# Editing an antibody against a bacterial DUF3144 protein

The target is a bacterial DUF3144 domain-containing protein, or possibly one domain of it: MNPQNESQSQSQSTNDPQHHVRHIQHMLDEVLNHCRSDSVKVSEPKAQALFETTAEVLLGLRTAYEHYATRAESAMTPQKQQQR

The starting binder is an antibody Fv: VH: EVQLVESGGGLVQPGGSLRLSCAASGFYLRENDNSWVRQAPGKGLEWVSVITGEGNTDYADSVKGRFTISRHNSKNTLYLQMNSLRAEDTAVYYCARGYSTITVWGQGTTVTVSS VL: DIVMTQSPSFLSASVGDRVTITCRASQGINNELAWYQQKPGKAPKLLIYAADYLLSGVPSRFSGSGSGTEFTLTISSLQPEDFATYYCQQEDEKSPPTFGQGTKLEIK

The site is mostly helical and mixes histidines with charged, polar and a few hydrophobic side chains. Every structure and outcome here is computed rather than measured.

Numbering is sequential along each chain. Binder residues carry VH or VL, and all others are the target's. Each design is compared with the template, the best design so far. The first template has no reliable pose, so its contacts are unknown.

## VH Asn32Tyr and VL Tyr53Phe

These edits add a ring to CDR-H1 and remove a hydroxyl from CDR-L2. Are they predicted to make the binder stick better?

Result: No, predicted binding stays roughly where it was. The pose remains uncertain, and the template is unchanged.

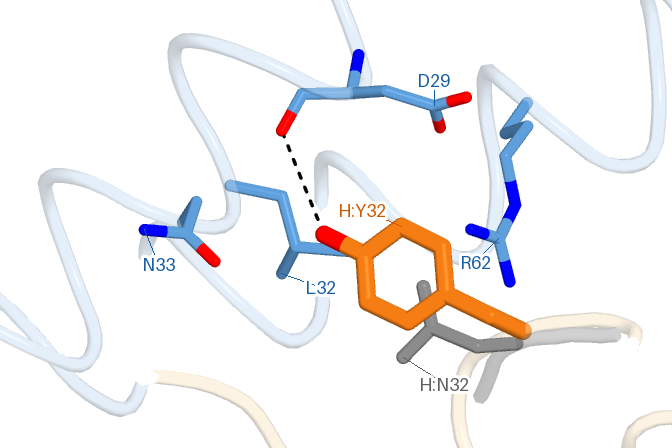
VH Asn32Tyr with target Asp29, Leu32, Asn33 and Arg62, showing the old side chain in gray, the new in orange and target residues in blue. Each close-up shows one of several predicted models, with close polar atoms joined by dashes; some don't hold up in repeat predictions, and the text doesn't count them.

## VH Arg97Thr and VL Tyr53Gly

CDR-H3 gives up a positive charge and CDR-L2 an entire side chain. What does this do to predicted affinity?

Result: It lowers it. Without a dependable pose, no contact can explain why.

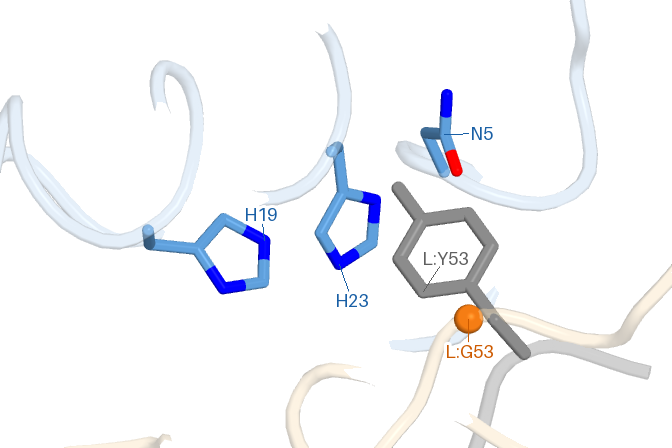
VL Tyr53Gly with target Asn5, His19 and His23.

## VH Tyr28Ser, VL Tyr49Arg and VL Tyr53Ala

Three tyrosines are replaced, in CDR-H1, the VL framework and CDR-L2. Is this design expected to bind more tightly?

Result: No, less tightly in the model. Losing aromatic surface may matter, but the placement is too uncertain to tell.

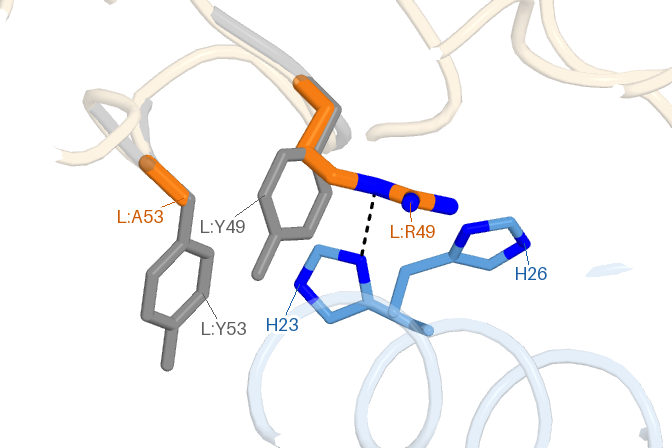
VL Tyr49Arg and VL Tyr53Ala with target His23 and His26, the old binder laid onto the new pose.

## VH Thr101Val and VL Glu32Asp

A CDR-H3 hydroxyl becomes a methyl, and a CDR-L1 acid shortens. Does modelled binding improve?

Result: No, it stays about level. These conservative edits leave the pose unresolved and are not kept.

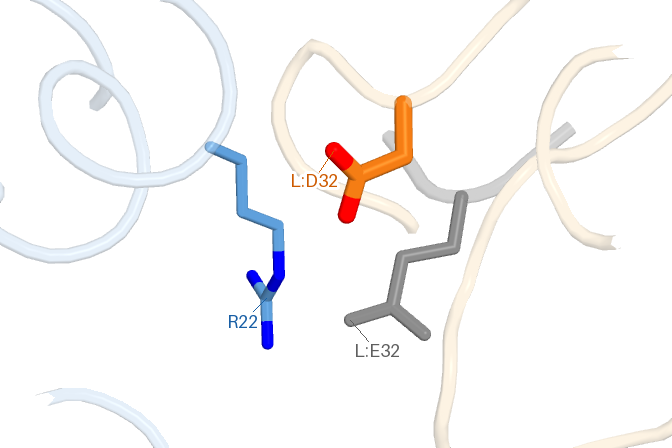
VL Glu32Asp with target Arg22.

## VL Leu55Gln and VL Glu93Arg

A hydrophobic CDR-L2 residue turns polar, and a CDR-L3 charge reverses. What happens to predicted affinity?

Result: It rises, and this design becomes the template. A credible pose appears, with VL Gln55 hydrogen bonding to His26 and Glu30, which leucine's side chain cannot do. VL Arg93 hydrogen bonds to Gln25, though it lies near the like-charged Arg22. Better polar pairing probably helps, but neither edit can be credited alone.

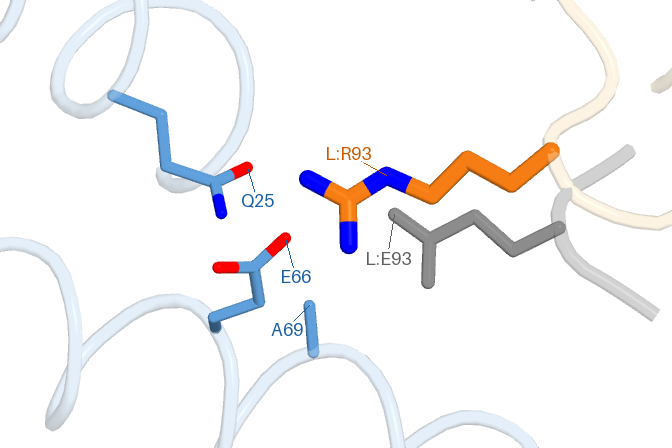
VL Glu93Arg with target Gln25, Glu66 and Ala69.

## VH Thr103Leu and VL Ala50Gln

In CDR-H3, VH Thr103 grazes His26. In CDR-L2, VL Ala50 brushes His19 and Arg22. Are larger side chains predicted to bind more tightly?

Result: No, about as tightly in the model, so the template stands. VH Leu103 only skims His26 and Asp29, while VL Gln50 rests against Arg22. As the pose shifts, VH Arg97 gains a salt bridge to Asp29 and VL Arg93 loses its bond to Gln25. Gains and losses may cancel.

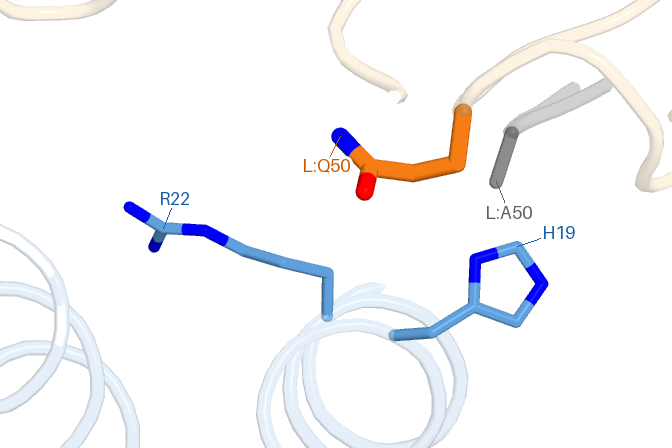
VL Ala50Gln with target His19 and Arg22.

## VH Thr103Arg and VL Arg93Tyr

VH Thr103 has only its light contact with His26, while VL Arg93 bonds to Gln25 near Arg22. Should this pair stick better in the model?

Result: No, predicted binding worsens. Yet in the shifted pose, VH Arg103 packs and hydrogen bonds with His26 and forms a salt bridge to Asp29, and VL Tyr93 hydrogen bonds to Glu66. These attractive contacts do not explain the decline, though losing the charge at VL 93 might contribute.

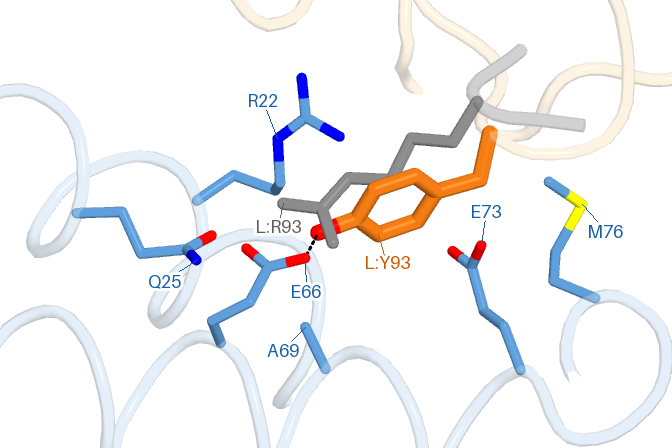
VL Arg93Tyr with target Arg22, Gln25, Glu66 and Glu73.

## VH Arg97Leu, VL Tyr49Gln and VL Ala50His

VH Arg97 lies against Asn33. VL Tyr49 packs on His23 and His26 and hydrogen bonds to His23, while VL Ala50 brushes His19 and Arg22. What do these edits do to expected affinity?

Result: They lower it sharply, and no reliable pose survives. Glutamine lacks tyrosine's flat ring for meeting the histidines, a plausible cost, but the other edits may share the blame.

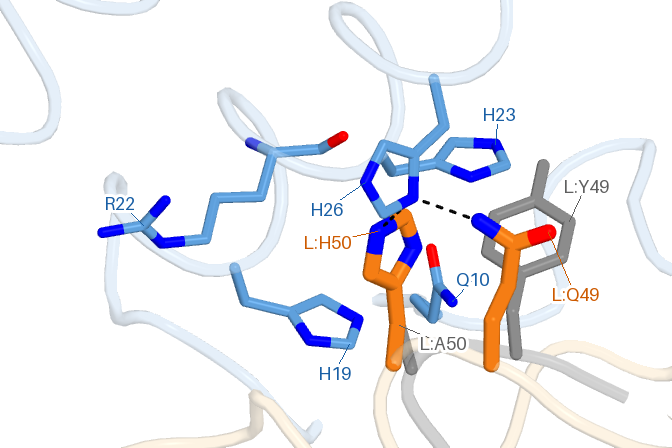
VL Tyr49Gln and VL Ala50His with target His19, Arg22, His23 and His26.

## VL Tyr53Arg and VL Ser56Arg

In CDR-L2, VL Tyr53 lies against His19 and His23 and hydrogen bonds to His19. VL Ser56 just reaches Glu30. Are two arginines predicted to bind more tightly?

Result: No, less tightly in the model. VL Arg53 keeps only His23, and VL Arg56 finds no steady partner. A ring seems better at spanning both histidines, and a nearby acid does not guarantee a salt bridge.

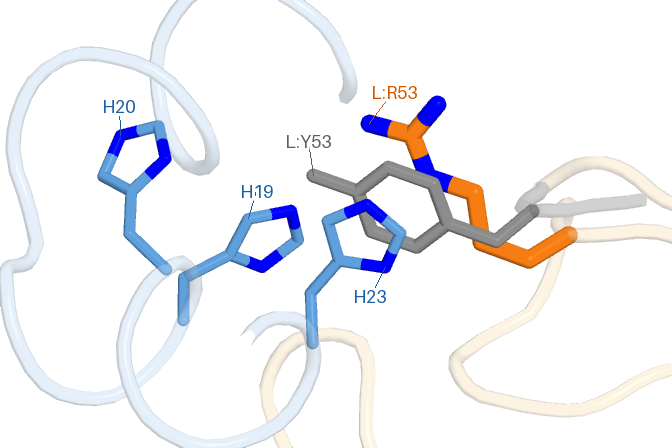
VL Tyr53Arg with target His19, His20 and His23.

## VH Tyr28Ile and VL Tyr49Arg

VH Tyr28 rests on Arg36, and VL Tyr49 on His23 and His26. Does replacing them improve modelled binding?

Result: No, predicted binding worsens and the pose becomes uncertain. Aromatic faces pair well with arginine and histidine, so either lost ring could be responsible.

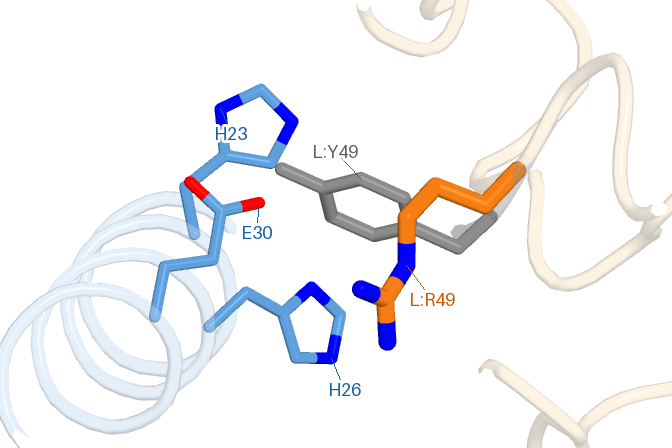
VL Tyr49Arg with target His23, His26 and Glu30.

## VH Glu31Ser, VH Thr101Trp and VL Ser56Arg

In CDR-H1, VH Glu31 packs on Leu32 and Leu59, forms a salt bridge to Arg36 and makes a backbone hydrogen bond with Arg62, but sits near the like-charged Glu56. VH Thr101 grazes Arg22, and VL Ser56 grazes Glu30. What happens to computed affinity?

Result: It falls steeply, leaving no trustworthy pose. Serine cannot keep the salt bridge and tryptophan may crowd the interface, but the edits cannot be separated.

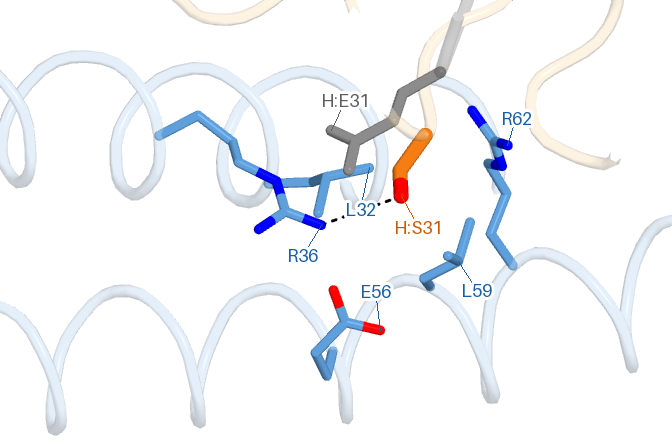
VH Glu31Ser with target Leu32, Arg36, Glu56, Leu59 and Arg62.

## VL Tyr49Ile, VL Tyr53Ala and VL Arg93Lys

The two tyrosines together cover His19, His23 and His26, and VL Arg93 bonds to Gln25. Is this design expected to bind more tightly?

Result: No, less tightly in the model. VL Ile49 keeps only His26, VL Ala53 scarcely reaches His23, and VL Lys93 skims Gln25 and Glu66. The pose moves, and VL Gln55 loses its bond to His26. Thinner coverage of the histidines is a likely cause, and lysine's charge alone does not preserve arginine's contact.

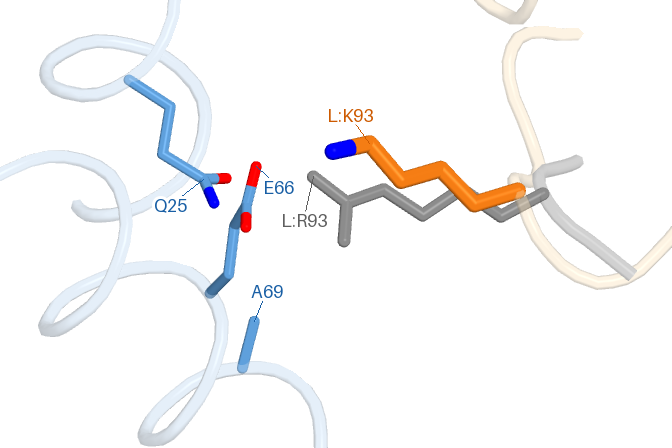
VL Arg93Lys with target Gln25, Glu66 and Ala69.

## VH Glu31Asp and VL Asn31His

VH Glu31 pairs with Arg36 beside Leu32 and Leu59, close to Glu56. In CDR-L1, VL Asn31 packs and hydrogen bonds with His19. Are these edits predicted to make the binder stick better?

Result: Yes, predicted binding improves, and this becomes the template. VH Asp31 keeps the leucine packing, the salt bridge and the backbone bond with Arg62, while no longer crowding Glu56. VL His31 packs on Ser13 and His19 and hydrogen bonds to Asp16. The pose also shifts, parting VH Glu54 from Glu66 but bringing VH Arg30 near Arg36. Less repulsion between acids and the broader histidine contact may both help.

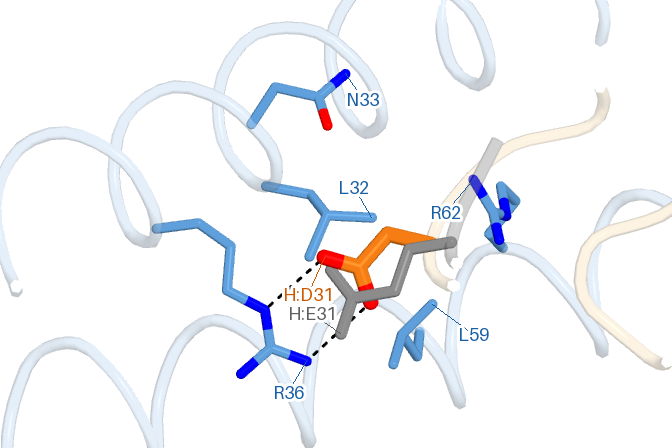
VH Glu31Asp with target Leu32, Arg36, Leu59 and Arg62.

## VL Tyr53Arg and VL Arg93Gln

VL Tyr53 packs on His19 and His23. VL Arg93, still near Arg22 and bonded to Gln25, now packs on Glu66 and Ala69 and forms a salt bridge to Glu66. What do these edits do to predicted affinity?

Result: They lower it. VL Arg53 again holds only His23, and VL Gln93 merely rests on Arg22. The shifted pose also puts VH Asp33 near Glu66. The missing ring and salt bridge are both plausible costs.

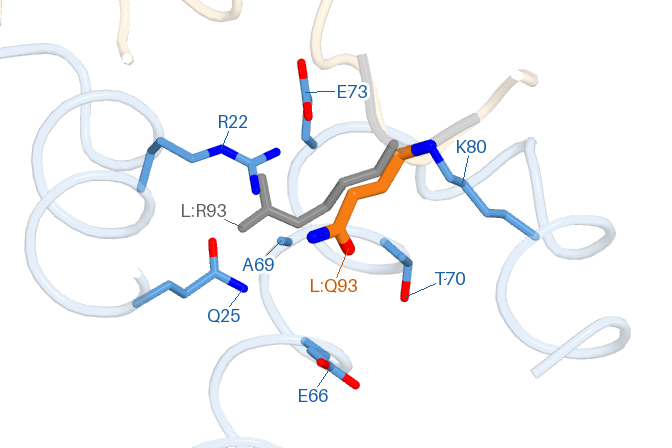
VL Arg93Gln with target Arg22, Gln25, Glu66 and Ala69.

## VH Asp33Ala, VH Ser100Lys and VL Tyr53Phe

In CDR-H1, VH Asp33 has no steady contact. In CDR-H3, VH Ser100 grazes Arg22. VL Tyr53 lies against His19 and His23. Is this design expected to bind more tightly?

Result: Yes, more tightly in the model, and it becomes the template. VL Phe53 keeps both histidines, suggesting that the hydroxyl is dispensable. VH Ala33 brushes Gln83 and Arg84, and VH Lys100 packs on Arg84.

In the shifted pose, VL Glu32 forms a salt bridge to Arg84, while VL Glu91 and VH Gly53 make backbone hydrogen bonds with Arg84 and Gln83 respectively. VL His31 loses its bond to Asp16, but VL Arg93 leaves Arg22. Engaging the target's C-terminal tail may explain the gain, though no edit is isolated.

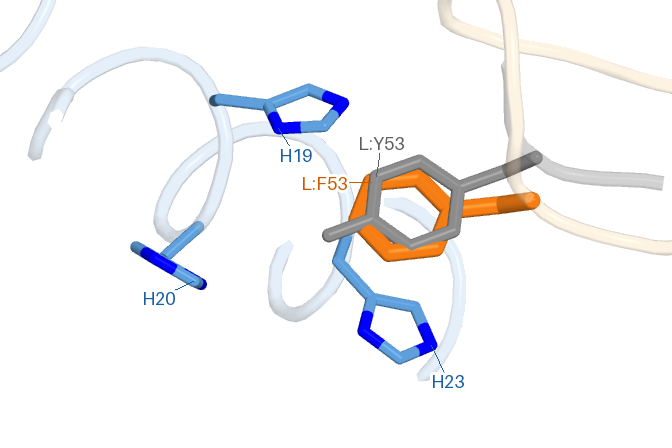
VL Tyr53Phe with target His19, His20 and His23.

## What this target wants from a binder

The best design carries VH Glu31Asp, VH Asp33Ala, VH Ser100Lys, VL Asn31His, VL Tyr53Phe, VL Leu55Gln and VL Glu93Arg: VH: EVQLVESGGGLVQPGGSLRLSCAASGFYLRDNANSWVRQAPGKGLEWVSVITGEGNTDYADSVKGRFTISRHNSKNTLYLQMNSLRAEDTAVYYCARGYKTITVWGQGTTVTVSS VL: DIVMTQSPSFLSASVGDRVTITCRASQGINHELAWYQQKPGKAPKLLIYAADFLQSGVPSRFSGSGSGTEFTLTISSLQPEDFATYYCQQEDRKSPPTFGQGTKLEIK

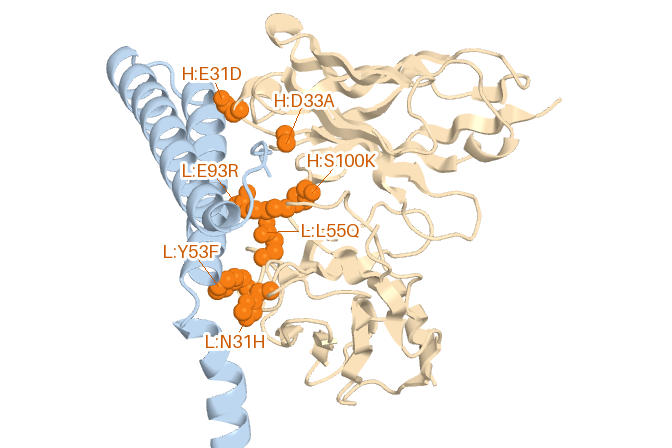
The final complex, with the target pale blue, the binder pale orange and side chains that differ from the start as orange spheres.

Its predicted binding is far better than the start's, although confidence in the interface is only moderate and every edit is tested in company.

The predictions favor rings against the target's histidines: VL Tyr49 on His23 and His26, VL Phe53 on His19 and His23, and VL His31 on His19. Beside them, the polar VL Gln55 bonds to His26 and Glu30.

They also favor matched charges. A short acid at VH 31 meets Arg36, with VH Tyr28 packing on the same arginine. VL Arg93 reaches Glu66 and Glu73, while the unedited VL Glu32 and VL Glu91 engage Arg22 and Arg84. The small VH Ala33 and long VH Lys100 accompany contact with the tail.

The predictions argue against removing the rings at VL 49, VL 53 or VH 28, the acid at VH 31, or the arginine at VL 93, since every design that does so fares worse. Extra bulk at VH 103 or arginine at VL 56 brings no computed gain in the combinations tried, even where new contacts appear.